Researcher: The target is an HTH MarR-type domain-containing protein from Alphaproteobacteria: MAKNVLPTISFAGLTELLGYQIRQAQTASFRDLAGPFRKLGITPGEFSLLTIIDANMDIRQLDLVRIYGLDKSTLSVAVNRLSDRGMIRRRRLPQDRRNQGLSLTDAGQDLLQTATRIVNDQEDRMKMVISPQELDVLMGALRRIAATLRER

The starting binder is a nanobody: QVQLQESGGGLVQAGGSLRLSCAASGRTSRLRLMGWFRQAPGKEREFVATVHLLLRPIVYADFVKGRFTLSRDNAKNMVYLQMNSLKPEDTAVYYCGAALTAPGYTDPGIYNYWGQGTQVTVSS

How does it sit?

Modeller: Every structure and effect here comes from prediction, with no binding measured. Numbering is sequential along each chain, and swaps are always in the binder.

The nanobody lies against a mostly helical surface. In CDR1, Arg30 forms a salt bridge with target Asp106 and packs and hydrogen-bonds with target Gln109, while Arg32 forms a salt bridge with target Asp54. In CDR2, Leu54 rests on the target's Leu112, Gln113 and Thr116, its backbone hydrogen-bonding to Asn120. Binder Leu55 lies against target Thr51. Binder Arg56 packs on target Asn120, hydrogen-bonds to its backbone and forms a salt bridge with target Asp124.

Researcher: What does Leu54Val/Arg56Met do to the strength of the complex?

Modeller: It is predicted to weaken it greatly, and no reliable pose emerges. Valine has less reach than leucine toward the target's Leu112, Gln113 and Thr116, and methionine has no charge to offer Asp124. Either change could be responsible.

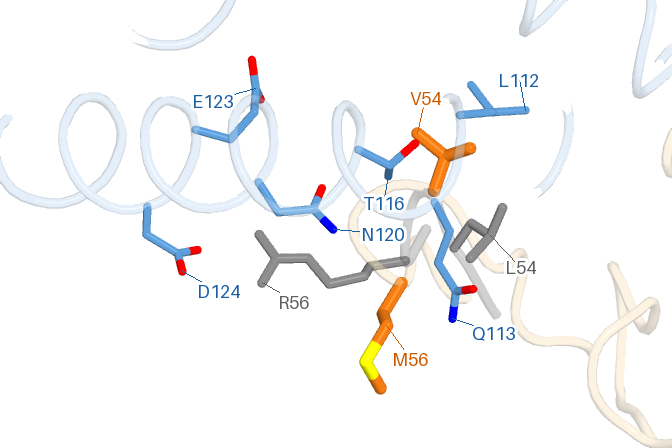
Leu54Val/Arg56Met laid onto the earlier pose near target Leu112, Thr116, Asn120 and Asp124, with old side chains gray, new ones orange and target residues blue. In every panel, a dashed line is a polar contact in that particular model; some don't hold up in repeat predictions, and the text doesn't count them.

Researcher: Tell me plainly whether Pro103Lys/Pro108Leu helps or harms binding.

Modeller: It helps, by prediction, and this variant becomes the incumbent. Both swaps are in CDR3. Lys103 only grazes target Ala55 and Asn56, as the proline did, and position 108 makes no lasting contact either way. Elsewhere, binder Thr101 gains a hydrogen bond to the backbone of target Ala55, while Leu54 loses its packing on target Leu112. Removing two rigid prolines may let the loop settle differently.

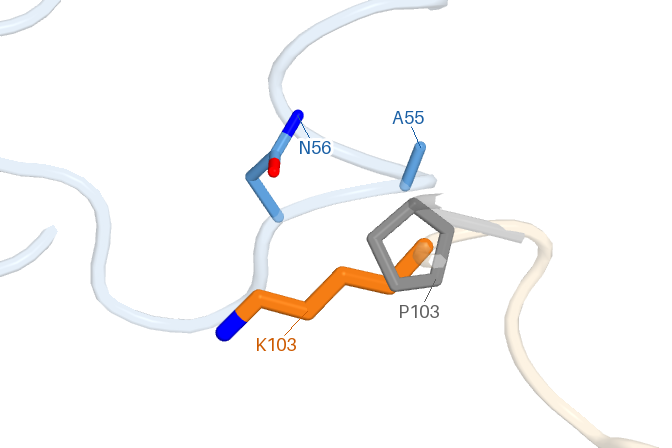
Pro103Lys beside target Ala55 and Asn56.

Researcher: How does Ser29Asp/Leu54Ile compare with the incumbent in affinity?

Modeller: It falls far short in the prediction, with no dependable pose. In CDR1, Ser29 hydrogen-bonds through its backbone to target Gln113, which Leu54 also touches. Aspartate adds a charge there, and isoleucine branches closer to the backbone than leucine, so either might disturb that patch.

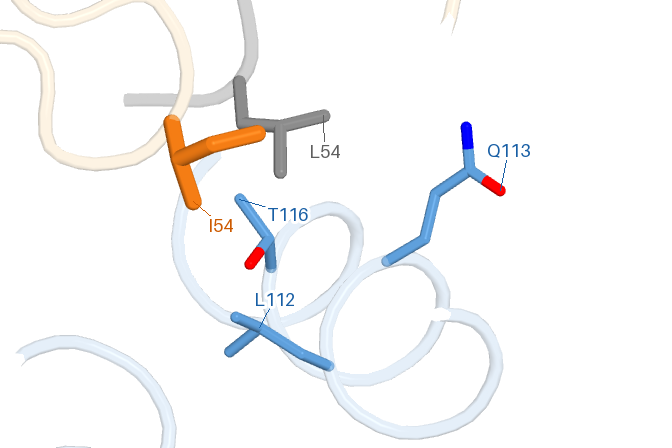
Leu54Ile beside target Leu112, Gln113 and Thr116.

Researcher: Is Gly104Ser tolerated without loss of affinity?

Modeller: Yes, predicted affinity even improves, so the swap is kept. Neither residue at this CDR3 position makes steady contact with the target, and binder Ser29 loses its hydrogen bond to target Gln113. The contacts don't explain the gain, though serine may restrain the loop more than glycine.

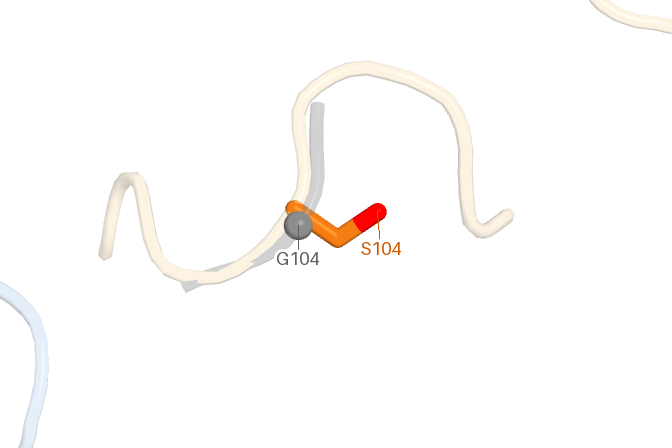
Gly104Ser, with no target residue close enough to draw.

Researcher: Would you expect Ser29Tyr/Arg56Thr to loosen the binder's hold?

Modeller: Yes, the modelled hold loosens sharply, leaving no credible pose. Ser29 now only brushes target Gln113, and tyrosine is far bulkier. Arg56 sits near the like charge of target Lys127, but it also bonds to Asn120 and Asp124, and short, neutral threonine cannot replace that salt bridge.

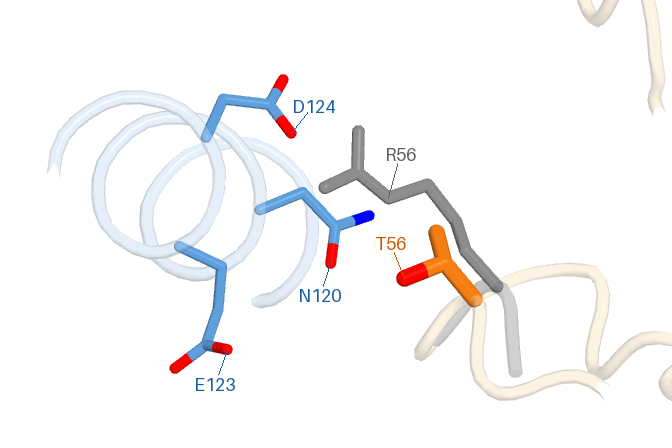
Arg56Thr near target Asn120, Glu123 and Asp124.

Researcher: What does Arg32Leu do to the strength of the complex?

Modeller: It greatly weakens the predicted complex, which has no settled pose. Arg32 both packs on target Asp54 and pairs with its charge, whereas leucine offers only a hydrophobic surface. As this swap comes alone, it is good evidence that the arginine matters, probably through that salt bridge.

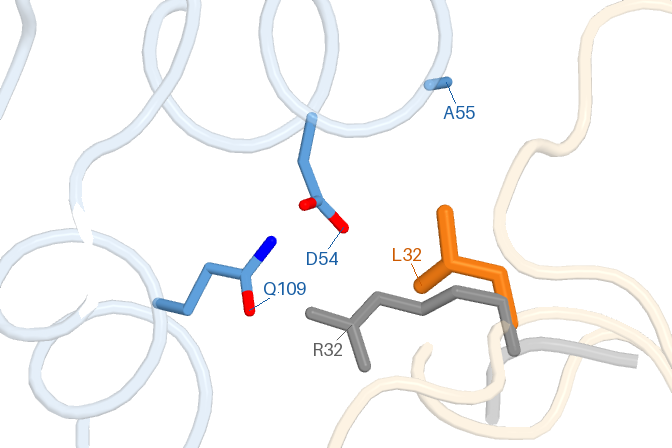
Arg32Leu near target Asp54, Ala55 and Gln109.

Researcher: Does Arg56Phe/Thr101Val help or harm binding?

Modeller: It harms predicted binding badly, and the binder cannot be placed with confidence. Phenylalanine cannot reproduce arginine's polar bonds to target Asn120 and Asp124. Valine has threonine's shape but lacks its hydroxyl, the likely partner for the backbone of target Ala55. Their effects can't be separated here.

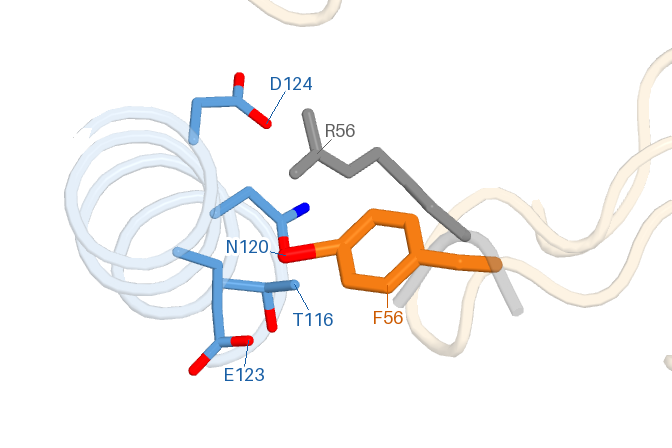
Arg56Phe near target Thr116, Asn120, Glu123 and Asp124.

Researcher: How does Arg30Ser/Arg56Gln compare with the incumbent?

Modeller: Its computed affinity falls far short. In the incumbent, Arg30 forms salt bridges with target Asp106 and Asp110 and engages Gln109, but serine keeps no steady contact. Gln56 still packs on target Asn120, yet loses the hydrogen bond there and the salt bridge to Asp124. This suggests that packing cannot make up for the lost polar bonds.

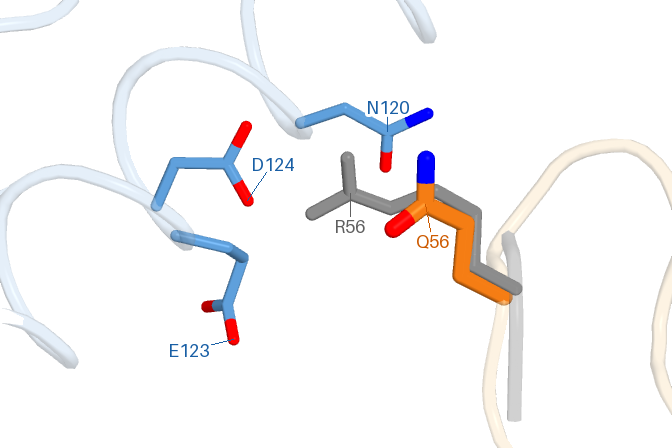
Arg56Gln near target Asn120, Glu123 and Asp124.

Researcher: Is Ala102Arg tolerated without loss of affinity?

Modeller: No, much of the predicted affinity is lost, along with any trustworthy pose. Ala102 in CDR3 makes only glancing contact with target Ala55. Target Asp54 is nearby, but a long, charged side chain may simply not fit. A light contact need not mean spare room.

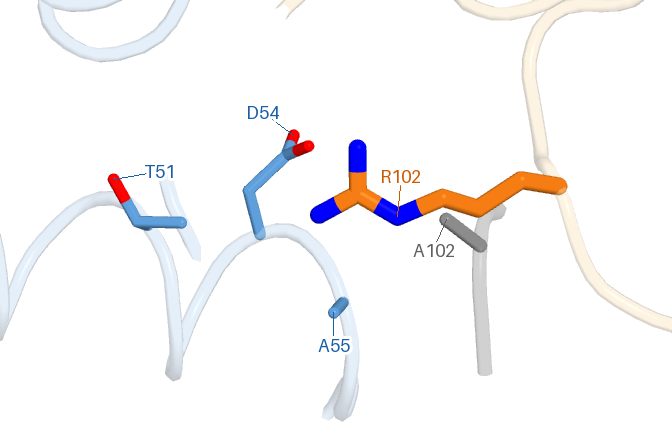
Ala102Arg near target Thr51, Asp54 and Ala55.

Researcher: Would you expect Arg32Tyr/Leu55Asn to loosen the hold?

Modeller: Yes, it should loosen greatly, and no clear pose is predicted. Tyrosine cannot form Arg32's salt bridge to target Asp54. Binder Leu55 by now only skims the target's Phe47, Thr51, Thr116 and Asn120, and polar asparagine may suit that partly hydrophobic surface less well.

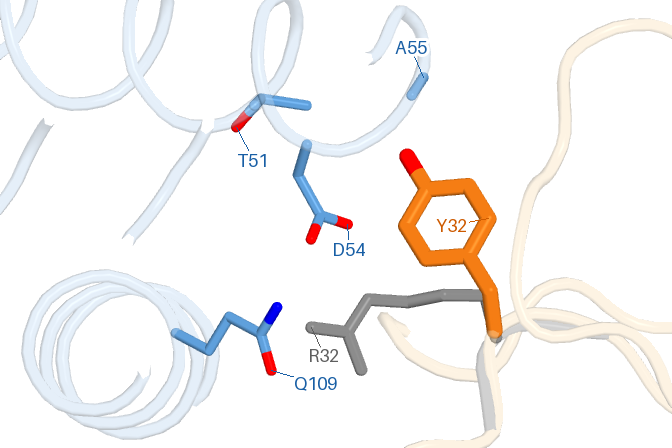
Arg32Tyr laid onto the earlier pose near target Thr51, Asp54, Ala55 and Gln109.

Researcher: What does Leu54Gln/Lys103His do to the strength of the complex?

Modeller: It weakens it in the prediction. Gln54 keeps the backbone hydrogen bond to target Asn120 but loses leucine's packing on Gln113 and Thr116. His103 gains a hydrogen bond to Asn56 in a target loop, and binder Leu55 now packs on target Thr116. Those gains apparently don't repay the loss, so the incumbent stays.

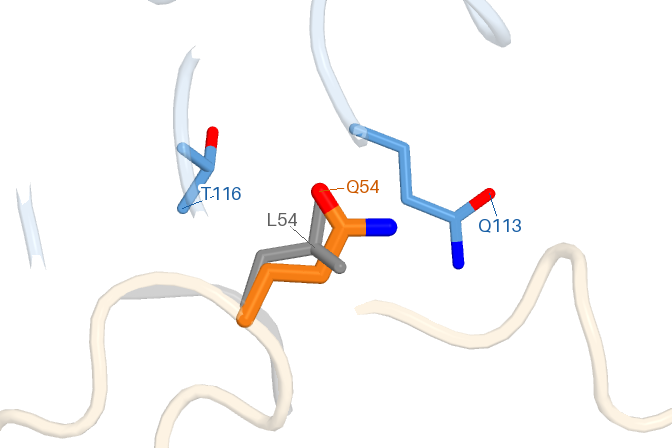
Leu54Gln beside target Gln113 and Thr116.

Researcher: Plainly, does Leu54Tyr/Ala102Phe help or harm?

Modeller: It does severe harm to modelled binding, with no convincing pose. Large rings replace both the leucine against target Gln113 and Thr116 and the small alanine beside target Ala55. Crowding at either site is a plausible cause.

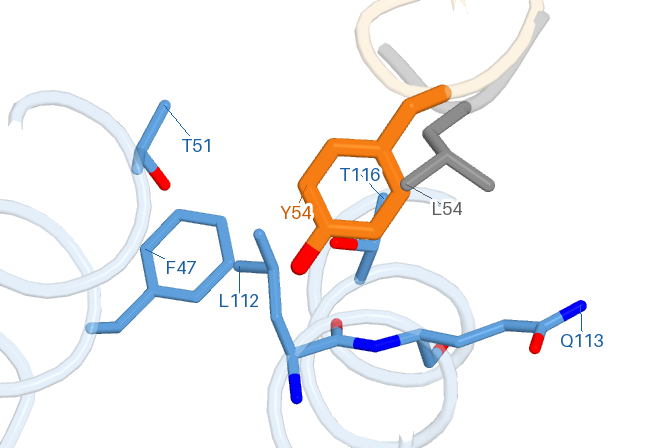
Leu54Tyr laid onto the earlier pose near target Phe47, Thr51, Leu112, Gln113 and Thr116.

Researcher: How does Pro57Ile/Thr101Ala compare with the incumbent in affinity?

Modeller: It is predicted to outperform the incumbent and takes its place. Position 57 in CDR2 has no steady target contact before or after. Ala101 trades threonine's hydrogen bond for packing on target Ala55, so that bond appears dispensable. A snug methyl group or a backbone freed of proline could account for the gain.

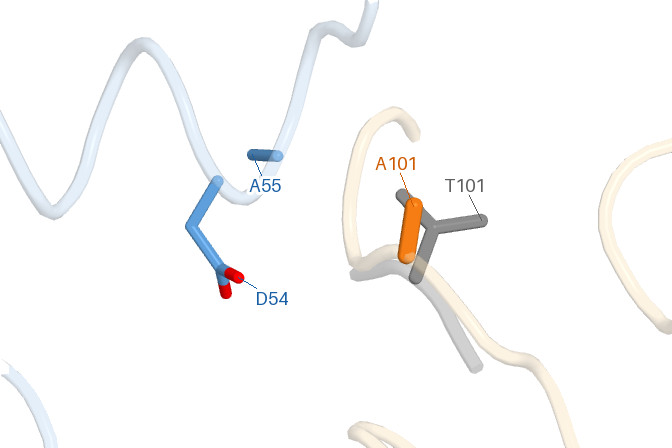
Thr101Ala beside target Asp54 and Ala55.

Researcher: Is Lys103Leu/Asn112Asp tolerated without loss of affinity?

Modeller: No, computed affinity drops steeply and the pose becomes uncertain. Lys103 only grazes target Ala55 and Asn56, and binder Asn112 in CDR3 has no lasting contact, so the contacts explain little. Both swaps make the binder more negative, which may be unfavorable near the target's aspartates.

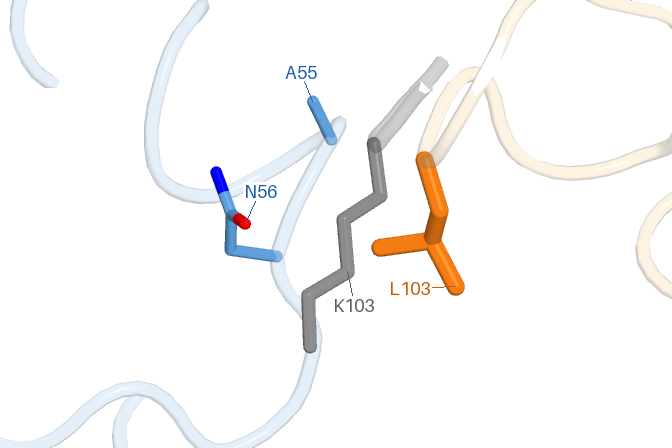
Lys103Leu beside target Ala55 and Asn56.

Researcher: Would you expect Arg32Lys/Leu55Ile to loosen the hold?

Modeller: Yes, the predicted hold is far looser, without a reliable pose. Lysine keeps the charge facing target Asp54 but lacks arginine's reach and flat, hydrogen-bonding head. Isoleucine changes the shape presented to target Phe47 and Thr51. At least one of these conservative-looking swaps seems costly.

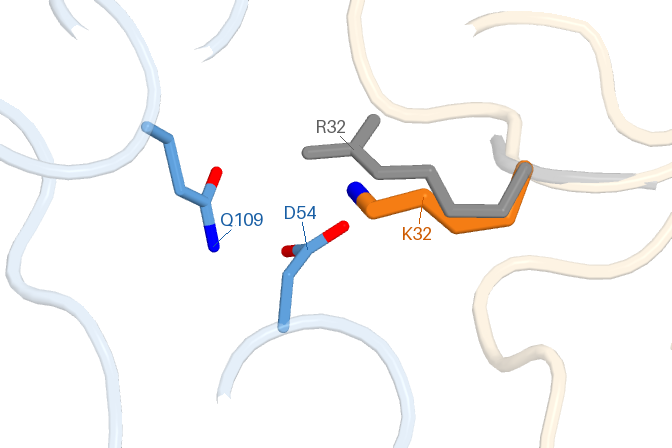
Arg32Lys near target Asp54 and Gln109.

Researcher: What does Leu54Ile/Ala101Asp do to the strength of the complex?

Modeller: It is expected to weaken it greatly, and no firm pose appears. In this incumbent, Leu54 packs on target Leu112 and Thr116, a fit that isoleucine may spoil. Aspartate replaces the methyl group on target Ala55 with a negative charge, which nearby target Asp54 could repel.

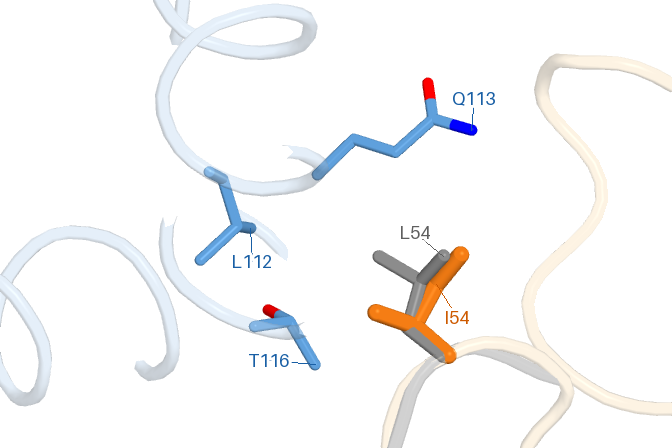
Leu54Ile laid onto the earlier pose near target Leu112, Gln113 and Thr116.

Researcher: Does Leu54Ile/Leu55Trp help or harm binding?

Modeller: It harms predicted binding heavily, with no dependable pose. Besides reshaping the contact with target Leu112 and Thr116, it puts the largest side chain where leucine lightly touches target Phe47, Thr51, Thr116 and Asn120. There may be too little space.

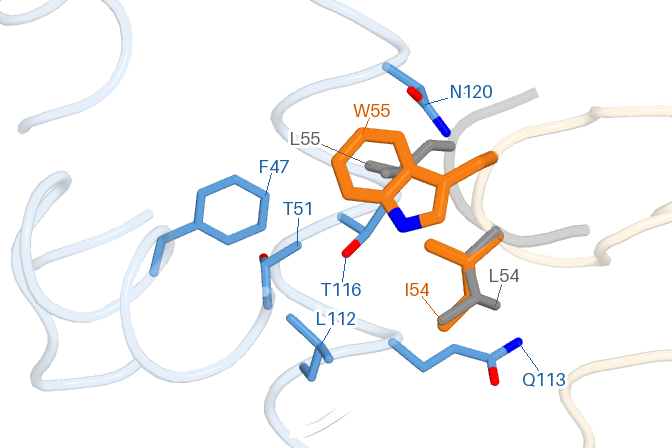
Leu54Ile/Leu55Trp near target Phe47, Thr51, Leu112, Thr116 and Asn120.

Researcher: How does Leu54Ile/Leu55Tyr compare with the incumbent?

Modeller: It falls far short in predicted affinity and also lacks a clear pose. Tyrosine is smaller than tryptophan but may still crowd target Phe47 and Thr51. Every variant carrying Leu54Ile fares badly, which casts suspicion on that swap, though it never appears alone.

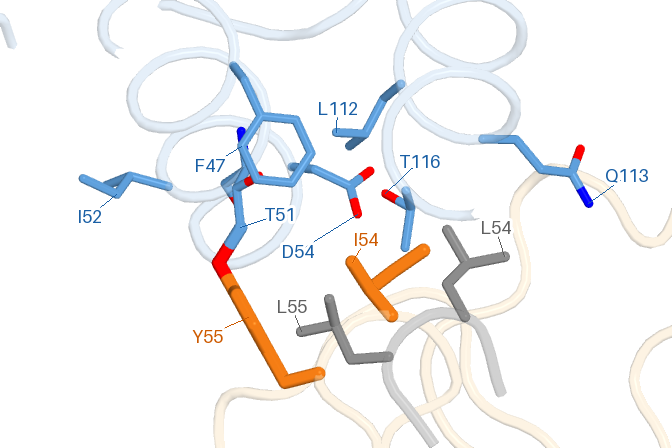
Leu54Ile/Leu55Tyr near target Phe47, Thr51, Leu112 and Thr116.

Researcher: Which design is best overall?

Modeller: The one carrying Pro57Ile/Thr101Ala/Pro103Lys/Gly104Ser/Pro108Leu. It is predicted to bind far better than the start, with moderate confidence in its interface.

Its sequence is: QVQLQESGGGLVQAGGSLRLSCAASGRTSRLRLMGWFRQAPGKEREFVATVHLLLRIIVYADFVKGRFTLSRDNAKNMVYLQMNSLKPEDTAVYYCGAALAAKSYTDLGIYNYWGQGTQVTVSS

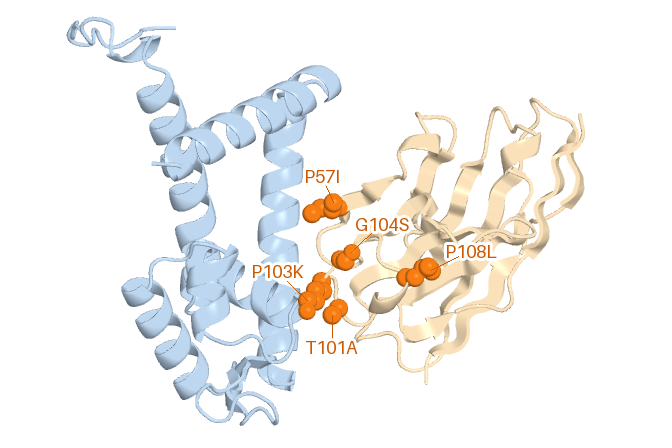
The whole final complex, with the target pale blue, the binder pale orange and side chains that differ from the start as orange spheres.

Researcher: What does this target want from a binder?

Modeller: The predictions favor three arginines: Arg30 against target Gln109, Arg32 paired with target Asp54, and Arg56 engaging target Asn120 and Asp124. The evidence is cleanest for Arg32, since the others change only alongside another swap. They also favor leucine at binder position 54, packed on target Leu112 and Thr116 with its backbone bonded to Asn120. Leucine is the safest choice at binder position 55, as are alanines at 101 and 102 beside target Ala55.

The gains come with replacing prolines and a glycine that make little or no contact, perhaps by adjusting loop shape, though only Gly104Ser is isolated. The predictions argue against removing the arginines, reshaping the two CDR2 leucines, or putting bulk or charge at binder positions 101 and 102.